User: The target is a YdhG-like domain-containing protein from Rathayibacter: MTRLDASATAHVDRMQHPRREQIERVREAVLSADARLIESVKWNAPSYAIGEHLVTLRLRPGDRVEVILHRGVAARPDAVAPELDDPDGRLDWRAPDRAVRTLDSGEDPAVLVPLVRQWLAAVAPE

The starting minibinder has 73 residues: MTDAERRRRVDEAIDAVGAEALLLTAKQQVELTMRGLRELGSRESAELFFRLLGPDMWASVLAEAQRRYREEQ

Predicted structure:
Amino acid sequence: MTRLDASATAHVDRMQHPRREQIERVREAVLSADARLIESVKWNAPSYAIGEHLVTLRLRPGDRVEVILHRGVAARPDAVAPELDDPDGRLDWRAPDRAVRTLDSGEDPAVLVPLVRQWLAAVAPE
Amino acid sequence: MTDAERRRRVDEAIDAVGAEALLLTAKQQVELTMRGLRELGSRESAELFFRLLGPDMWASVLAEAQRRYREEQ
Repeated sequence: MTRLDASATAHVDRMQHPRREQIERVREAVLSADARLIESVKWNAPSYAIGEHLVTLRLRPGDRVEVILHRGVAARPDAVAPELDDPDGRLDWRAPDRAVRTLDSGEDPAVLVPLVRQWLAAVAPE
Repeated sequence: MTDAERRRRVDEAIDAVGAEALLLTAKQQVELTMRGLRELGSRESAELFFRLLGPDMWASVLAEAQRRYREEQ
């Protein structure tokens, strides 16, 4: 049983993205971080919500594969960045409520699982 | 144009920007608000962006966008 959303799969397929296979594994890795996540298409990309959308892929322009940790488009002036384990310094914080993790070509998306899990524990506790 | 139709068009425009909309800096938020002012009028545009920028920031962003808009006239 796959938790991959059929509309998101069709959307990525239509892109003819050169890293389509890596993206599928990224989608699986993100979903595996928290069973509460629901995948859908938003902002022209696979996006993951627990009520609110909190993780979204950025797959264009070019062949990029980026995972955005966020709390929506609206800025949150009172937000404080949660402390996330980032031993390789791969998170690019754009604001206290949003960060980007870029995947290299061929990088194993398993590295995303603990990152996304920690993010969701901080912004969507059980 | 009705309020509901205007809201739908703003939502569609932001959705069409794609995931980059999630990474907007303050400068880019001003530029997006400026586009709304030019396309939808001044006050109605601000109301719709209020929902996207949050109540704490929209007044500052709107004021800056209105300042730049007047300079473009």

How does it sit?

Model: Mostly on its first helix. Binder L22 nestles among target W43, T56, I68, H70, G72 and V73, while binder L23 meets target I68, R94 and V100. Binder E20 forms a salt bridge with target R58. All structures and binding effects here are computed, not measured.

User: Is the binder variant A21E+L23F+L53P tolerated without loss of affinity?

Model: No, predicted affinity falls. Phenylalanine may crowd the leucine's site beside target I68, and proline may disrupt helix 3, but no reliable pose emerges to check either idea.

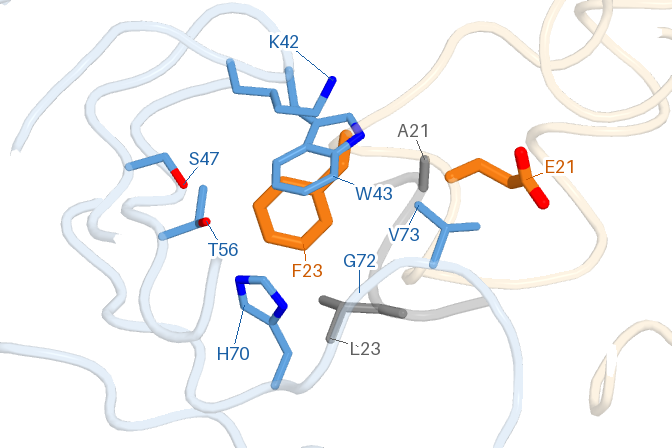
L23F and A21E overlaid on the earlier pose near target W43, H70 and V73, with old side chains gray, new ones orange and target residues blue. The close-ups each come from a single predicted structure, whose polar contacts are dashed; only those that persist from model to model count as bonds in the text.

User: Is it true that D15Q+G18N would leave binding unaffected?

Model: No, predicted binding drops. Binder D15 originally hydrogen-bonds to target W43's backbone, and binder G18 grazes target W43 and N44. Larger residues may fit poorly, though the variant's placement is uncertain.

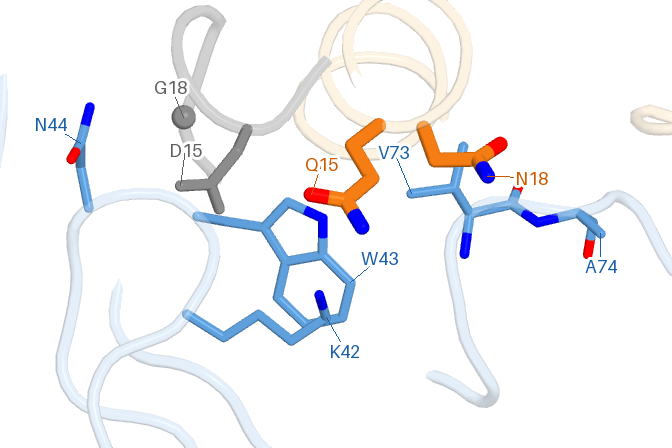
D15Q and G18N overlaid on the earlier pose near target W43 and N44.

User: D15V+G18Y: keep or toss, binding-wise?

Model: Toss; modelled binding worsens. The pose is unresolved, but valine's side chain cannot hydrogen-bond as aspartate's does, and tyrosine may crowd target W43.

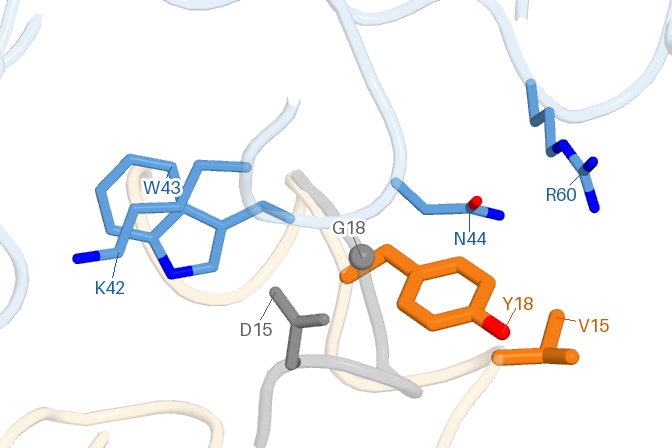
G18Y and D15V with target W43, N44 and R60.

User: In the model, does L22A+L53I tighten or loosen the complex?

Model: It loosens it, leaving no dependable pose. Alanine probably underfills binder L22's site between target W43, I68 and H70, although L53I may contribute.

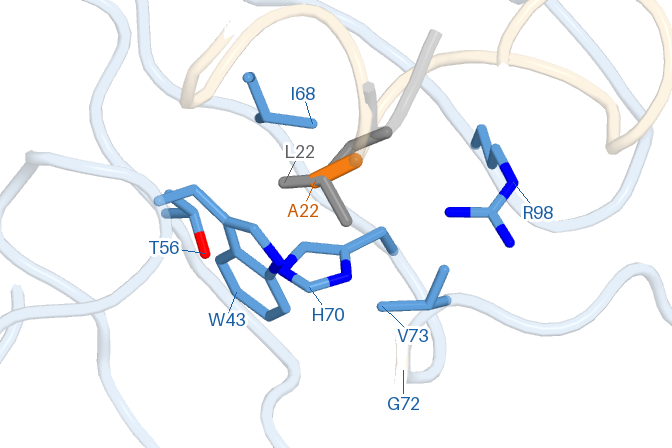
L22A with target W43, T56, I68 and H70.

User: Does A16G+L24V bring stronger binding than the incumbent, the best design so far?

Model: No, predicted binding weakens, with no clear placement. Binder A16 only brushes target N44, and binder L24 has no steady partner, so contacts explain little. Glycine may destabilize helix 1.

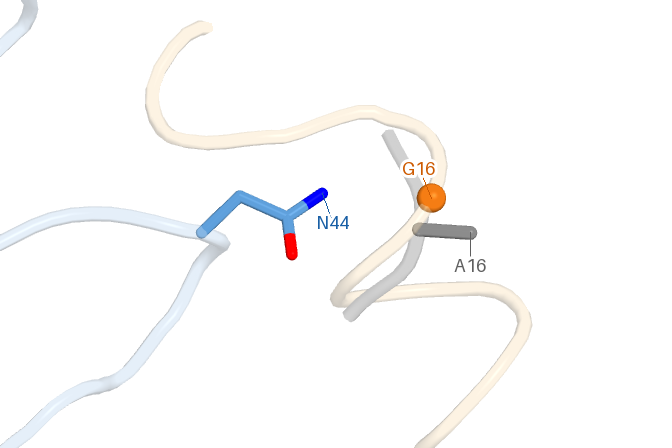
A16G beside target N44.

User: Is L23E+Q29A+D56V tolerated?

Model: No, computed affinity declines. No trustworthy pose results, but glutamate plausibly suits the nonpolar target I68 and V100 less than leucine does. The other edited positions make only glancing contact beforehand.

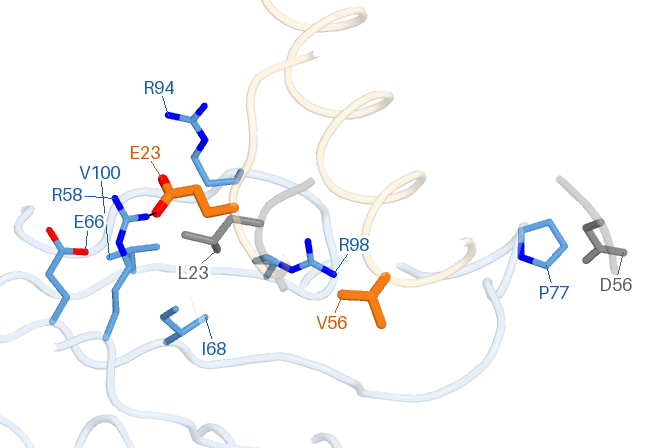
L23E and D56V with target I68, P77, R94 and V100.

User: Would E20D+L53Y+W58D leave binding unaffected?

Model: No, predicted binding rises sharply, making this the incumbent. The pose shifts: binder Y53 rests against target W43, binder D58 meets target A74, and binder D20 retains the bridge to target R58. Binder D15 trades target W43's backbone for target N44 and R60. Aromatic packing may help, but no edit is isolated.

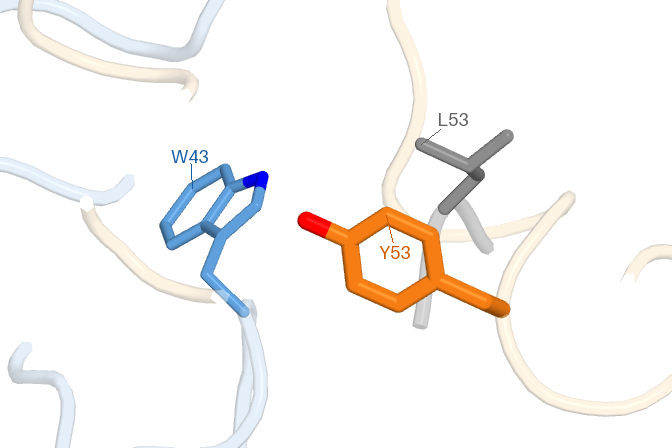
L53Y beside target W43, with the old binder overlaid on the new pose.

User: L22P+D56Q: keep or toss?

Model: Keep; predicted binding improves, and both edits carry forward. Proline retains most of leucine's contacts. Glutamine gives up a salt bridge to target K42 but lies against target V41 and K42 and hydrogen-bonds to target N44's backbone. The pose shifts again, bringing binder A21, T25 and A26 against target W43, A75 and V73, respectively. Either edit could be responsible.

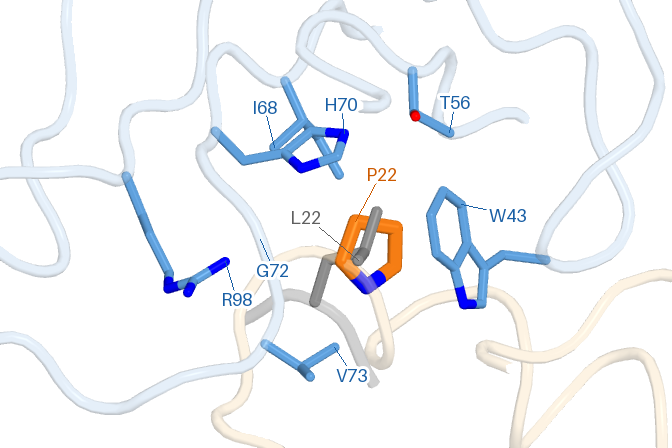
L22P with target W43, T56, I68 and H70.

User: Does D15H+A19L tighten or loosen the modelled complex?

Model: It loosens it. Histidine loses aspartate's hydrogen bond to target N44 and salt bridge to target R60. Those losses may outweigh leucine's added contact with that arginine.

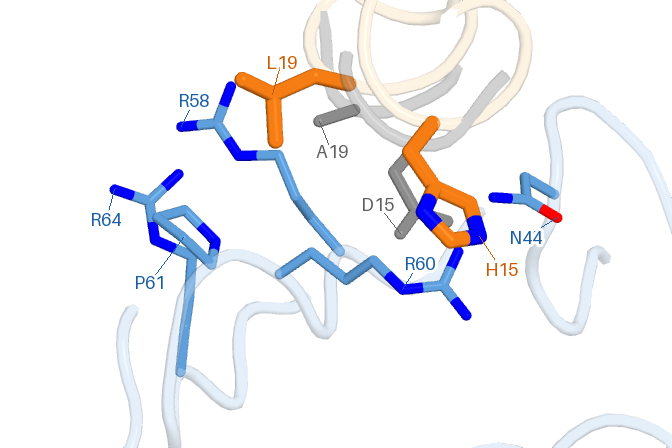
A19L and D15H with target N44, R58 and R60.

User: Does P22L+Q56W bind more strongly than the incumbent?

Model: No, predicted binding is much weaker. Leucine keeps proline's partners, but tryptophan loses the hydrogen bonds to the backbone of target W43 and N44, and binder A21 leaves target W43. That points toward Q56W without proving it.

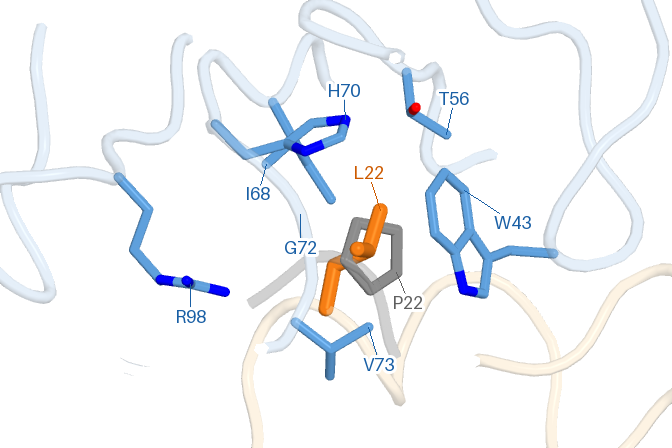
P22L with target W43, T56, I68 and H70.

User: Is A19I+L23Q tolerated without loss of affinity?

Model: No, a large loss is predicted. Glutamine hydrogen-bonds to target R94 but loses target V100, suggesting that a polar contact poorly replaces nonpolar packing here. Isoleucine also adds bulk beside target R60.

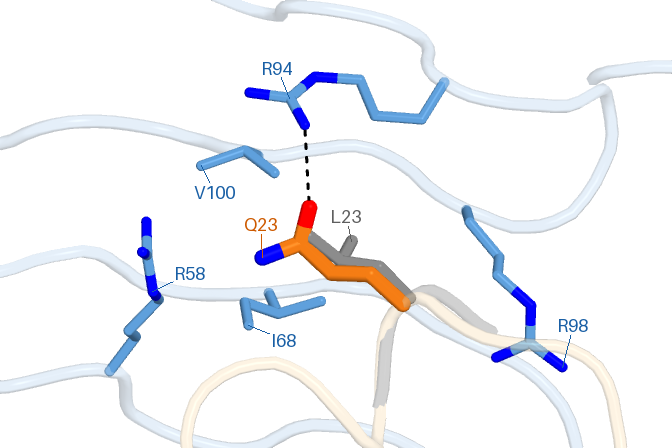
L23Q with target I68, R94 and V100.

User: Is it true that L23A+L24S would leave binding unaffected?

Model: No, binding is expected to drop. Alanine scarcely reaches target I68 and loses target R94 and V100. Binder position 24 is marginal either way, so L23A is the likelier cause.

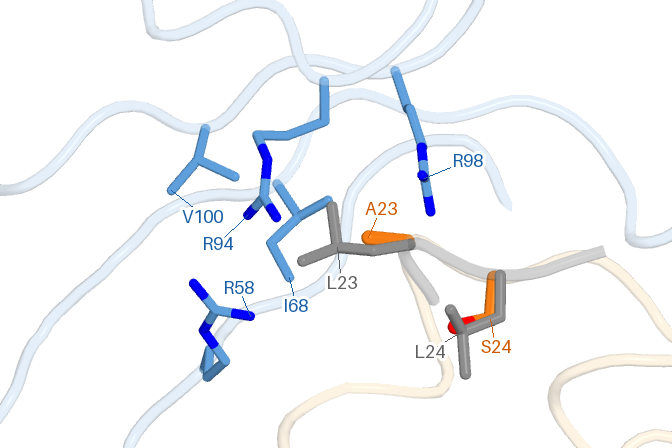
L23A and L24S with target I68, R94, R98 and V100.

User: L24M+Y53I: keep or toss?

Model: Toss; computed binding worsens. Methionine stays peripheral. Isoleucine still touches target W43, but that tryptophan loses its packing with binder P22 while gaining other partners. An aromatic neighbour may seat it better, though the contacts are inconclusive.

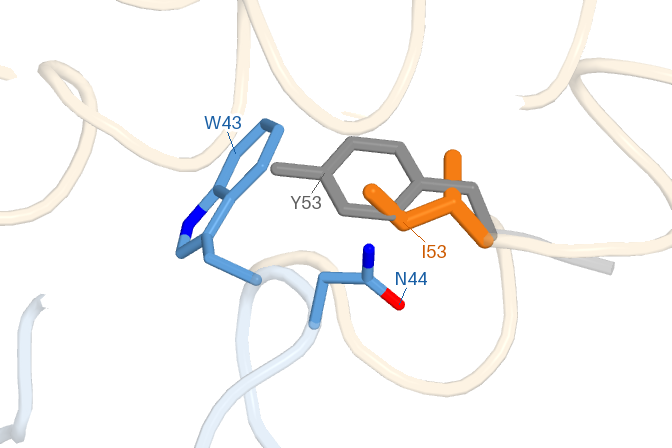
Y53I with target W43 and N44.

User: In the model, does D20I+P22H tighten or loosen the complex?

Model: It loosens it greatly. Isoleucine cannot form the salt bridge to target R58. Histidine occupies proline's site, perhaps awkwardly, since binder L23 loses target R94 and V100.

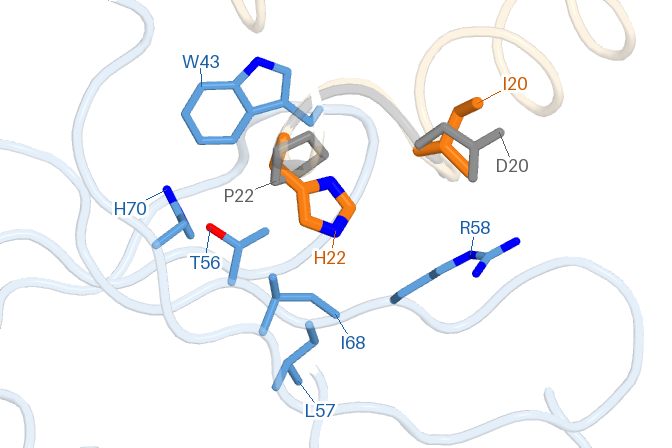
P22H and D20I with target W43, T56, R58 and I68.

User: Does D15H+A21V bring stronger binding than the incumbent?

Model: No, predicted binding weakens greatly. Histidine keeps the hydrogen bond to target N44 but loses the bridge to target R60. Valine still touches target W43, and its bulk may displace the helix: binder A19 and T25 both lose their packing.

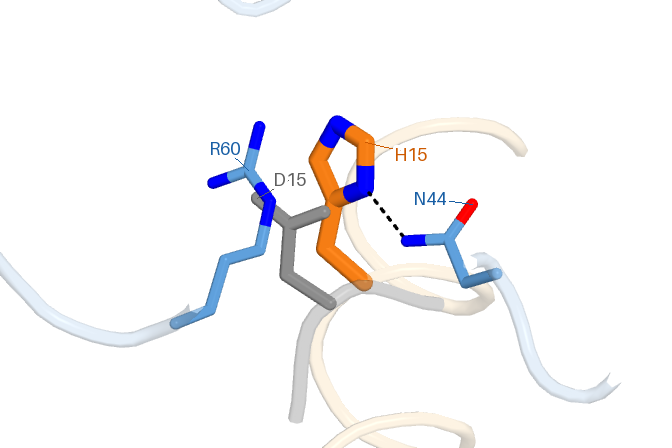
D15H with target N44 and R60.

User: Is D20E+Q56M tolerated without loss of affinity?

Model: Yes, predicted affinity even improves, giving a new incumbent. Glutamate preserves the bridge to target R58, while flexible methionine spreads across target H11, V41, K42 and N44, keeping the backbone bond to target W43. Binder P22, Q29 and M57 gain hydrogen bonds, although binder D15 loses its bridge to target R60. Broader packing plausibly helps, but the edits are not separated.

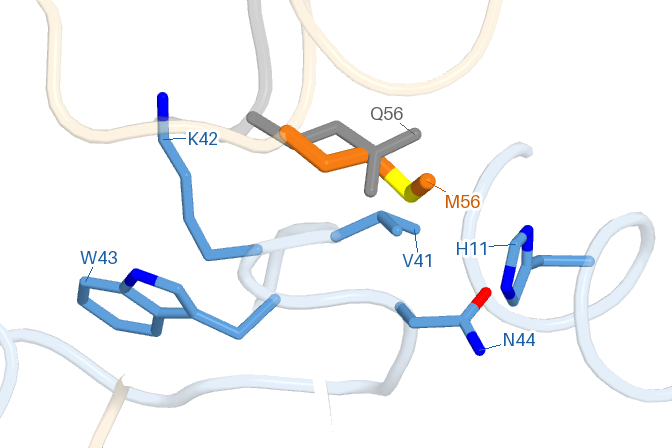
Q56M with target H11, V41, K42, W43 and N44.

User: Which design is best overall?

Model: That incumbent, predicted to bind far better than the start. It carries L22P+L53Y+D56M+W58D, with binder E20 restored: MTDAERRRRVDEAIDAVGAEAPLLTAKQQVELTMRGLRELGSRESAELFFRLYGPMMDASVLAEAQRRYREEQ

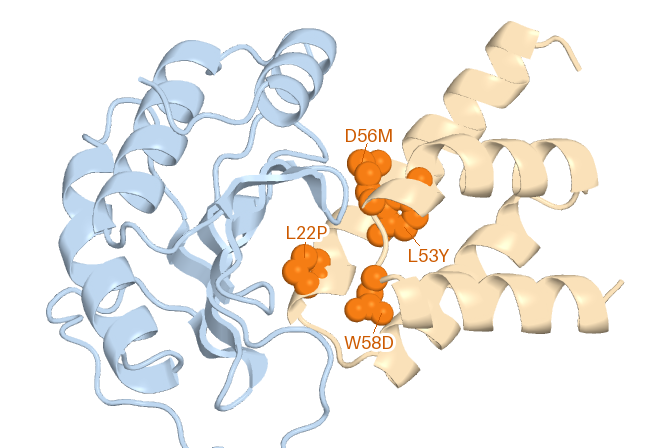
The final complex, with the target pale blue, the binder pale orange and side chains that differ from the start as orange spheres.

User: What does this target want from a binder?

Model: The predictions favor a nonpolar centre: compact proline at binder 22 against target W43, T56, I68 and H70, and leucine at binder 23 against target I68, R94 and V100. Small binder A21 and aromatic binder Y53 also pack on target W43, while methionine at binder 56 covers the neighbouring surface and preserves a backbone bond.

Around that centre, they favor an acid at binder 20 for target R58, and aspartate at binder 15 near target N44 and R60, although its salt bridge appears dispensable.

They disfavor shrinking binder L23 or making it polar, alanine or histidine at binder 22, tryptophan at binder 56, and extra bulk at binder 18, 19 or 21. Every variant combines edits, so these preferences remain inferences.